Scientist: This site poses a mixed chemical problem: a binder has to cover greasy side chains on a set of strands while satisfying the polar groups around them. The target is a MerR HTH family regulatory protein from Actinomycetes, possibly just one domain of it.

The target sequence is: MIRIAGHQYGTAAQIADRLGDDVTPTMVRNWARRSGLARHRTTDNNGRPCVLYPLDQAARIEATTRQATRGRRRRVDVEAVAAA

The starting design, a 94-residue helical minibinder, is: SSKKFLRQVKKYKNQLKKLVKKYKKASPKEKKKLKKEFRKIIKKLIKLFKDEDAVLYDMFKKMYDNVPEIEDEDEIQFIMFFIIGILAEVLANQ

This is the structural model for those sequences.
Amino acid sequence: MIRIAGHQYGTAAQIADRLGDDVTPTMVRNWARRSGLARHRTTDNNGRPCVLYPLDQAARIEATTRQATRGRRRRVDVEAVAAA
Amino acid sequence: SSKKFLRQVKKYKNQLKKLVKKYKKASPKEKKKLKKEFRKIIKKLIKLFKDEDAVLYDMFKKMYDNVPEIEDEDEIQFIMFFIIGILAEVLANQ
Repeated sequence: MIRIAGHQYGTAAQIADRLGDDVTPTMVRNWARRSGLARHRTTDNNGRPCVLYPLDQAARIEATTRQATRGRRRRVDVEAVAAA
Repeated sequence: SSKKFLRQVKKYKNQLKKLVKKYKKASPKEKKKLKKEFRKIIKKLIKLFKDEDAVLYDMFKKMYDNVPEIEDEDEIQFIMFFIIGILAEVLANQ
């Protein structure tokens, strides 16, 4: 994680680790593709390309995603009833 | 965005690319001088983006104020690369 202009940025793995055990780097990258998470292409100090994501925005998206899945009946439960 | 704006963005991106190359090779004494040059480029970016992009304008203002407080040379170098990436994205989105 690195602080730039008062905000923390990290790789997909660093963001996932900060947000919780159930958050994966793939989820973070998908938030950039599908949920508007800002994506910053840069170069690390070893000269390698890297991508950084803002932690605060990722946390807000994660909270919204978690809220949307709470209280819903699982698709499996609905399909099991329909198949009967 | 005008052609003049994008030409200046490209100019400052190229200046930063040259600056980071010098910074990586520089002694600690020379890095202090190059940090002052870096801050001058940030000030020009503030002026350039003032009427073009409020988010980037605010970000560059915060960087201008924060850079003198940063003693870690690797952190300064990384911020140079971070700004270069921002400017490259601005050019790519024309």

Colleague: All the structures here are modelled, so every effect on binding is a prediction rather than a measurement. Each mutant is built on the current lead, initially the starting design, and compared with it.

Scientist: On binder helix 4, F78 rests against target I2, I4, T42, D44 and L52, and F82 against I4, Y9, H40 and L52. Does F78Y with F82I push predicted affinity up or down?

Colleague: Far down, and the mutant has no reliable bound position. Adding a hydroxyl to one ring and removing the other may spoil the hydrophobic packing, though I can't separate their effects.

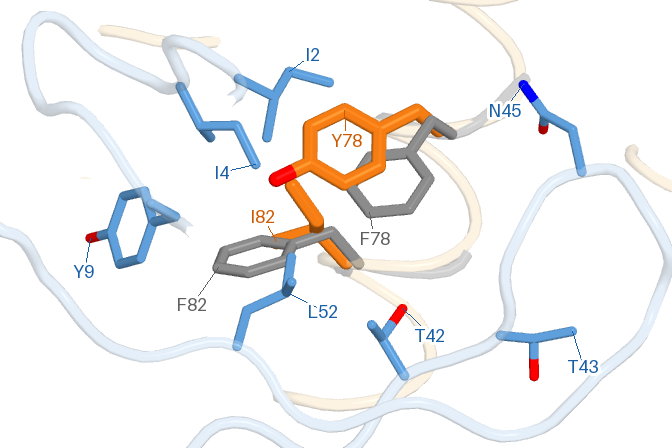
F78Y and F82I overlaid on the earlier pose near target I2, I4, Y9 and L52, with old side chains gray, new ones orange and target residues blue. In every panel, a dashed line is a polar contact in that particular model; a bond that most other predictions lack is treated as absent in the text.

Scientist: Is F82Y alone, changing the ring beside target Y9 and H40, predicted to strengthen or weaken binding?

Colleague: Predicted to weaken it, with an uncertain pose. Tyrosine adds only a hydroxyl, which may be costly to bury there.

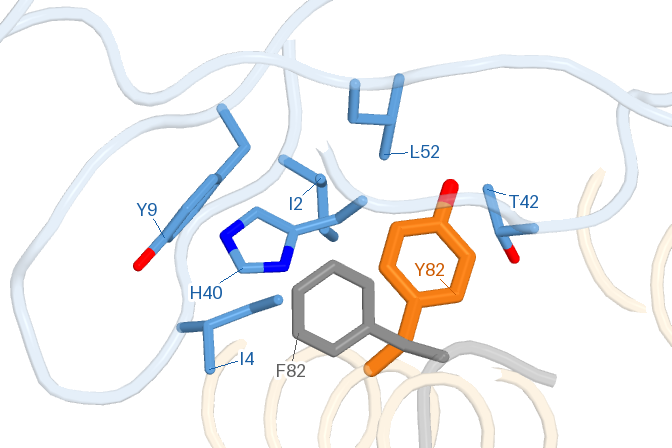
F82Y beside target I4, Y9, H40 and L52.

Scientist: Is F82W, putting a larger ring on that same patch, a predicted upgrade?

Colleague: No, a downgrade, again without a dependable pose. I suspect the patch selects for shape as well as aromatic character.

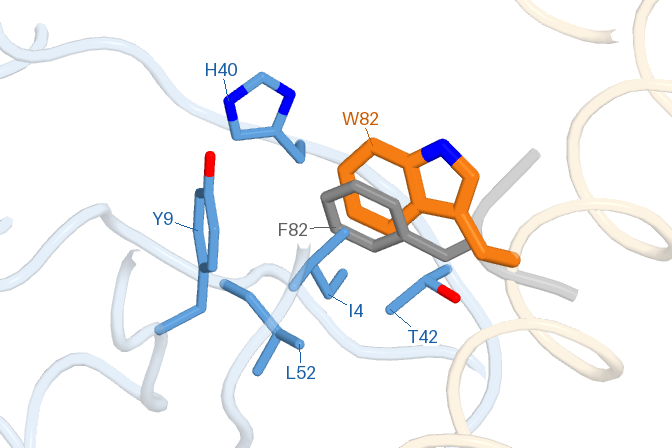
F82W beside target I4, Y9, H40 and L52.

Scientist: Binder Q77, on helix 4, lies against target N45 and hydrogen-bonds to it. Does Q77D paired with F82Y move expected affinity up or down?

Colleague: Down, and the placement is too uncertain to read contacts from. F82Y already does worse alone, so this says little about aspartate.

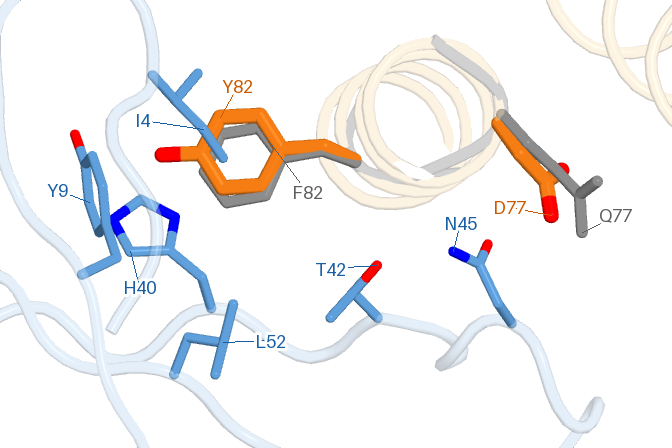
Q77D and F82Y overlaid on the earlier pose near target Y9, H40 and N45.

Scientist: Binder F81, also on helix 4, touches target T43, and its backbone hydrogen-bonds to T42. Is F81N predicted to strengthen or weaken binding?

Colleague: Predicted to strengthen it greatly, making this the current lead. N81 keeps those contacts. Binder F78 gains packing and a backbone hydrogen bond with target N45, while Q77 loses its bond there. A small amide may suit this polar stretch better than a bulky ring, though the contacts hardly explain so large a gain.

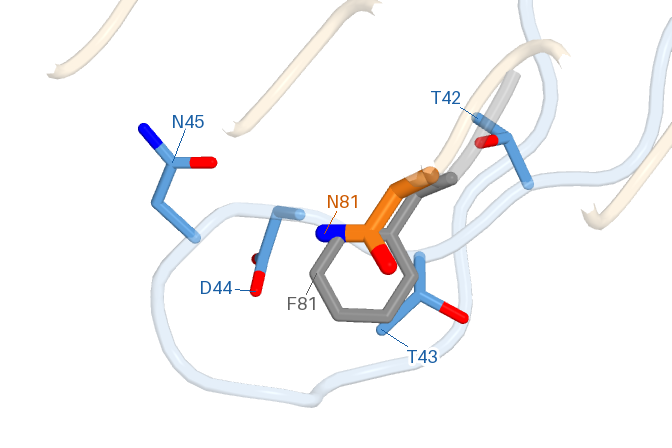
F81N beside target T42, T43, D44 and N45.

Scientist: Binder N66, on helix 3, only grazes target A5 and G6, while F78 now contacts I2, I4, D44, N45 and L52. Is N66E with F78M an upgrade?

Colleague: Yes, a predicted upgrade, and both swaps carry forward. E66 hydrogen-bonds to the backbone of target A5 and G6 and leans on A5, while M78 touches I2 and N45. Binder M63 also reaches target I4, and N81 bonds to the T43 backbone. A carboxylate plausibly suits the loop's backbone NH groups, but either swap could be responsible.

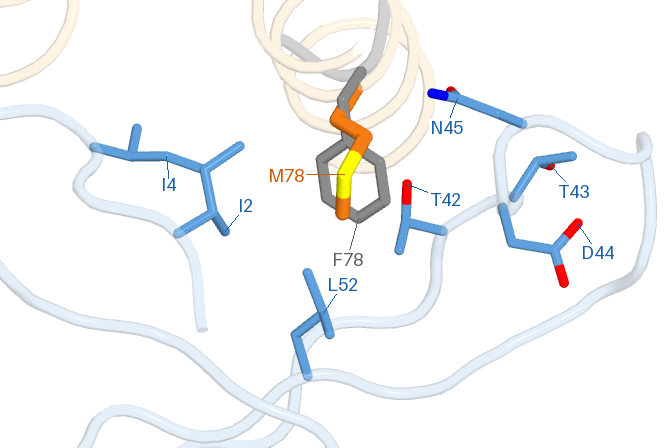
F78M beside target I2, I4, D44, N45 and L52.

Scientist: With binder E66 holding that loop and N81 bonded to target T42 and T43, I'd welcome your opinion on whether E66V plus N81T sends affinity up or down.

Colleague: Sharply down in the prediction, with no trustworthy pose. Valine's side chain cannot hydrogen-bond, and threonine has less reach than asparagine. Both also branch close to the backbone, which helices tend to dislike, so several causes are possible.

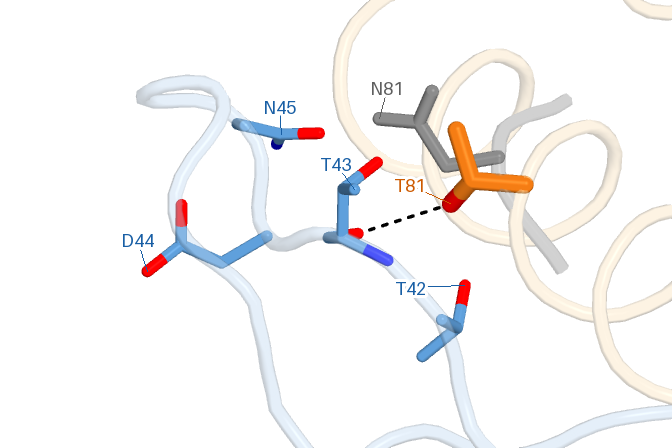
N81T beside target T42, T43, D44 and N45.

Scientist: Binder M63, on helix 3, contacts target I4, and E75, on helix 4, contacts I2. Should M63I with E75W strengthen or weaken binding?

Colleague: Neither; predicted binding stays about the same, so the current lead stands. I63 still meets I4, while W75 covers I2 and R3 and hydrogen-bonds to the R3 backbone. The added contacts bring the pair no clear benefit.

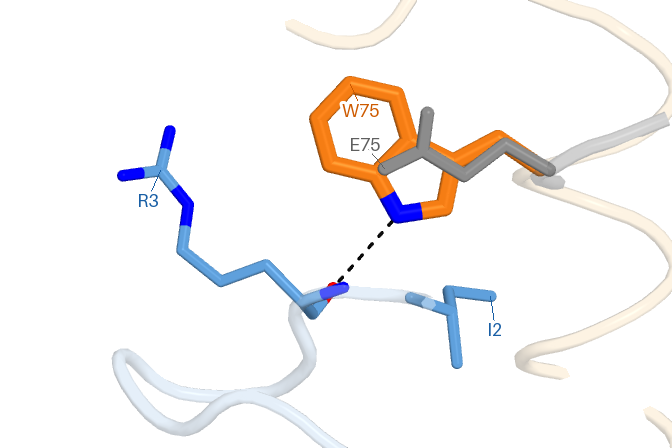
E75W beside target I2 and R3.

Scientist: Binder E75 still sits on target I2, and F82 now has a backbone hydrogen bond to T42 alongside its ring contacts. Is E75P with F82N an upgrade?

Colleague: No, a large predicted downgrade, with no convincing bound arrangement. Proline may distort helix 4, and asparagine probably covers the hydrophobic patch poorly. Either could be enough.

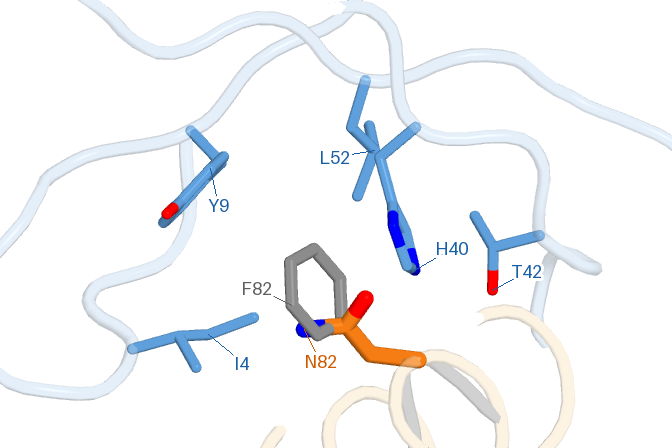
F82N overlaid on the earlier pose near target I4, Y9, H40 and L52.

Scientist: Binder M78 touches target I2 and N45, and F82 covers I4, Y9, H40 and L52. Does M78W with F82Y take modelled affinity up or down?

Colleague: A long way down. W78 spreads across target I2, D44, N45, C50 and L52, while Y82 loses L52 but keeps the other contacts. The enlarged rings may compete for room, although F82Y is unfavorable even without tryptophan.

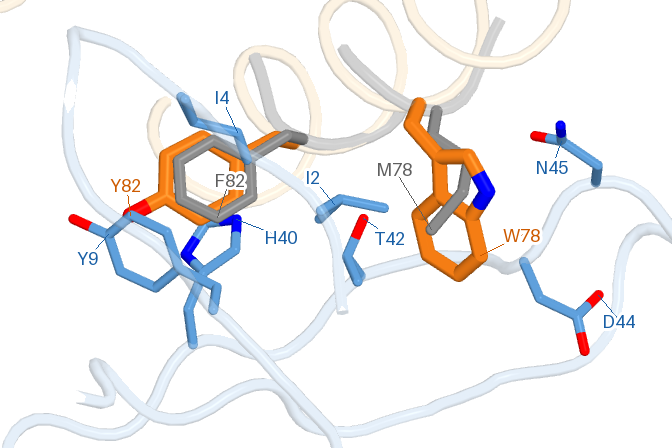
M78W and F82Y beside target I2, I4, Y9, H40 and N45.

Scientist: On binder helix 1, K24 just brushes target N45. Is K24T expected to strengthen or weaken binding?

Colleague: Neither; the prediction hardly moves, and K24 stays. T24 makes no lasting target contact, and binder N81 loses its bond to the target's T43 backbone. Position 24 looks peripheral.

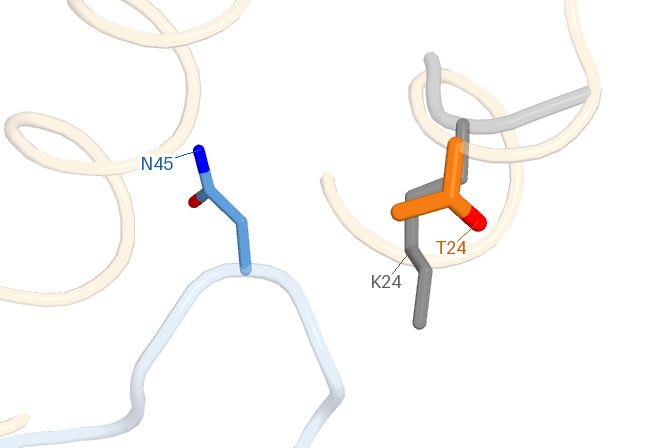
K24T with target N45.

Scientist: In the current lead, binder Q77 rests on target N45 without a hydrogen bond. Is Q77H an upgrade?

Colleague: No, more of a predicted sidegrade, and it isn't kept. H77 preserves the packing and adds a hydrogen bond to N45. That bond may simply replace one with water, for little net gain.

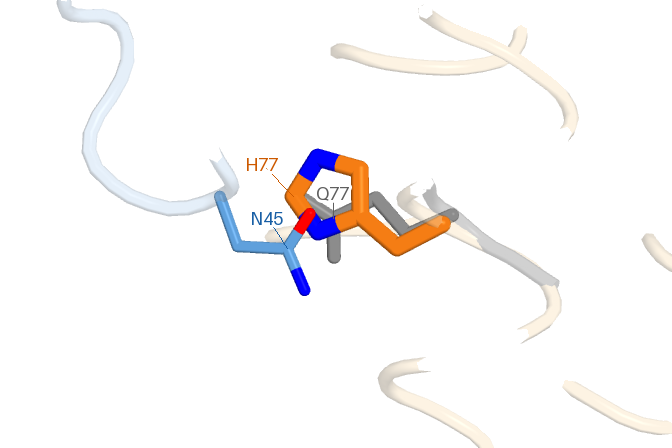
Q77H beside target N45.

Scientist: Binder M59, on helix 3, skims target A5 and Y9, and I79, on helix 4, skims I2 and I4. Does M59T with I79N push predicted affinity up or down?

Colleague: Neither direction, it seems, so both are left behind. T59 grazes A5 and N79 settles against I4. Binder M63 gains contact with target A5, E75 bonds to the R3 backbone, and Q77 bonds to N45. These gains may offset the loss of two helix-friendly hydrophobic residues.

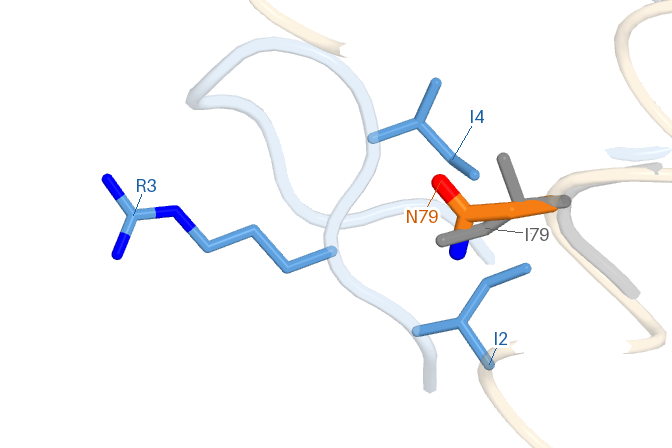
I79N beside target I2, R3 and I4.

Scientist: Along binder helix 4, E75 touches target I2, while I86 has no consistent target partner. Is E75H with I86E predicted to strengthen or weaken binding?

Colleague: Predicted to strengthen it, and this mutant becomes the current lead. H75 lies against target I2 and R3 and hydrogen-bonds to the R3 backbone, while E86 bonds to H40. Binder N81 adds bonds to target N45 and the D44 backbone, though M63 loses its packing with I4, and E66 with A5. The wider polar network may explain the gain, but the credit belongs to the pair.

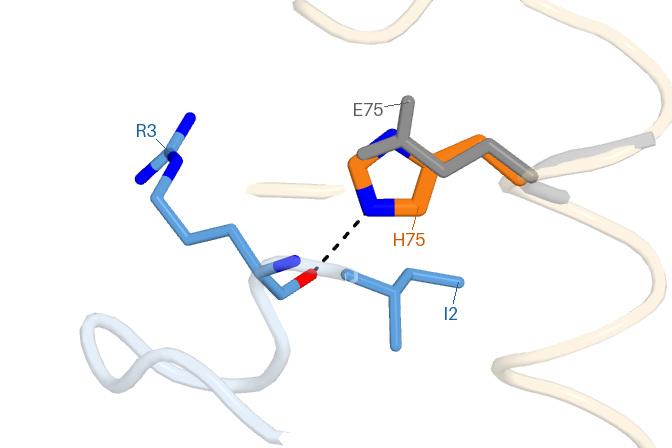
E75H beside target I2 and R3.

Scientist: Binder K24 lightly touches target N45, and K62, on helix 3, leans on A5. Is K24Q with K62I an upgrade?

Colleague: No, a sidegrade by prediction, so the current lead holds. Q24 and I62 keep the same partners. Binder M63 and E66 gain packing against target A5, while N81 loses its bond to N45. Perhaps lysine's carbon chain and isoleucine serve A5 equally well.

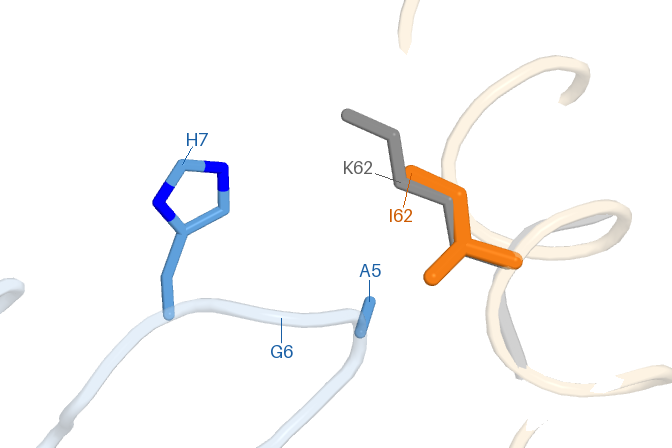
K62I beside target A5, G6 and H7.

Scientist: Binder E66 now forms a salt bridge with target R3, touches I4 and bonds to the A5 and G6 backbone. D74, on helix 4, bonds through its own backbone to target N45. Does E66Y with D74F drive computed affinity up or down?

Colleague: Steeply down. Y66 merely rests on R3, without the salt bridge or loop bonds. F74 keeps its backbone bond and adds packing against N45, but binder N81 loses its bonds to target D44 and N45. Losing the carboxylate is a likely cause, consistent with the E66V mutant, though neither isolates position 66.

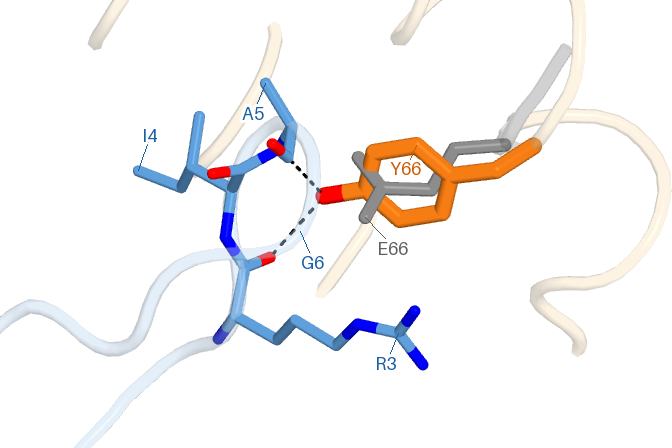
E66Y beside target R3, I4, A5 and G6.

Scientist: Binder A54, on helix 3, makes no persistent target contact, and E86 hydrogen-bonds to target H40. Should A54P with E86L strengthen or weaken binding?

Colleague: Neither; predicted binding is about level, and the swaps aren't kept. P54 stays out of the interface, L86 only grazes H40, and binder M59 and M63 pick up packing against target A5. The H40 bond therefore seems dispensable, unless that packing compensates.

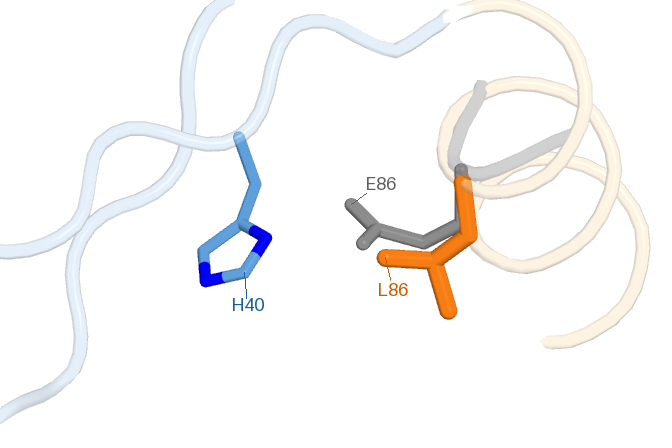
E86L beside target H40.

Scientist: Which design ranks best overall?

Colleague: The one carrying N66E, E75H, F78M, F81N and I86E. It is predicted to bind far better than the start, with a confidently modelled interface.

Its sequence is: SSKKFLRQVKKYKNQLKKLVKKYKKASPKEKKKLKKEFRKIIKKLIKLFKDEDAVLYDMFKKMYDEVPEIEDEDHIQMIMNFIIGELAEVLANQ

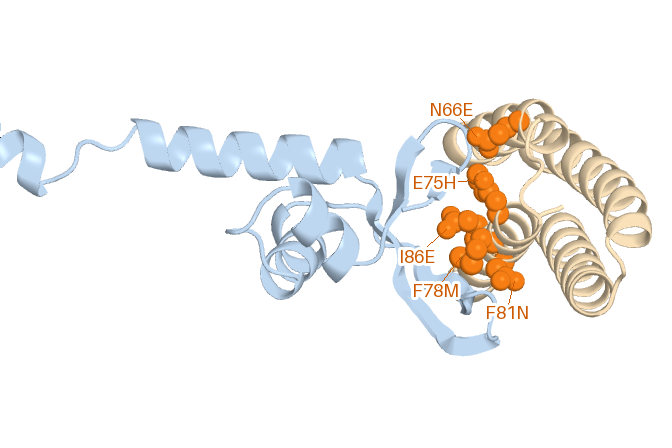
The whole final complex, with the target pale blue, the binder pale orange and side chains that differ from the start as orange spheres.

Scientist: So what does this target want from a binder?

Colleague: The predictions favor a closely fitted hydrophobic center on helix 4. That means phenylalanine at binder position 82, over target I4, Y9, H40 and L52, and a nonpolar neighbor at 78, where flexible methionine meets I2, D44 and N45.

Around that center, they favor polar side chains that reach the target's backbone. Asparagine at 81, along target T42 to N45, has the clearest support. Glutamate at 66, engaging R3 and the A5 and G6 loop, and histidine at 75, against I2 and R3, are supported only by paired swaps. Binder E89 keeps a salt bridge with target R41, but no mutant tests it. Binder positions 24, 62, 77 and 86 appear more tolerant.

The predictions argue against replacing F82, even with another aromatic. With less certainty, they also disfavor larger rings at 78, giving up the carboxylate at 66, and threonine at 81, where a bulky phenylalanine is clearly poorer than asparagine.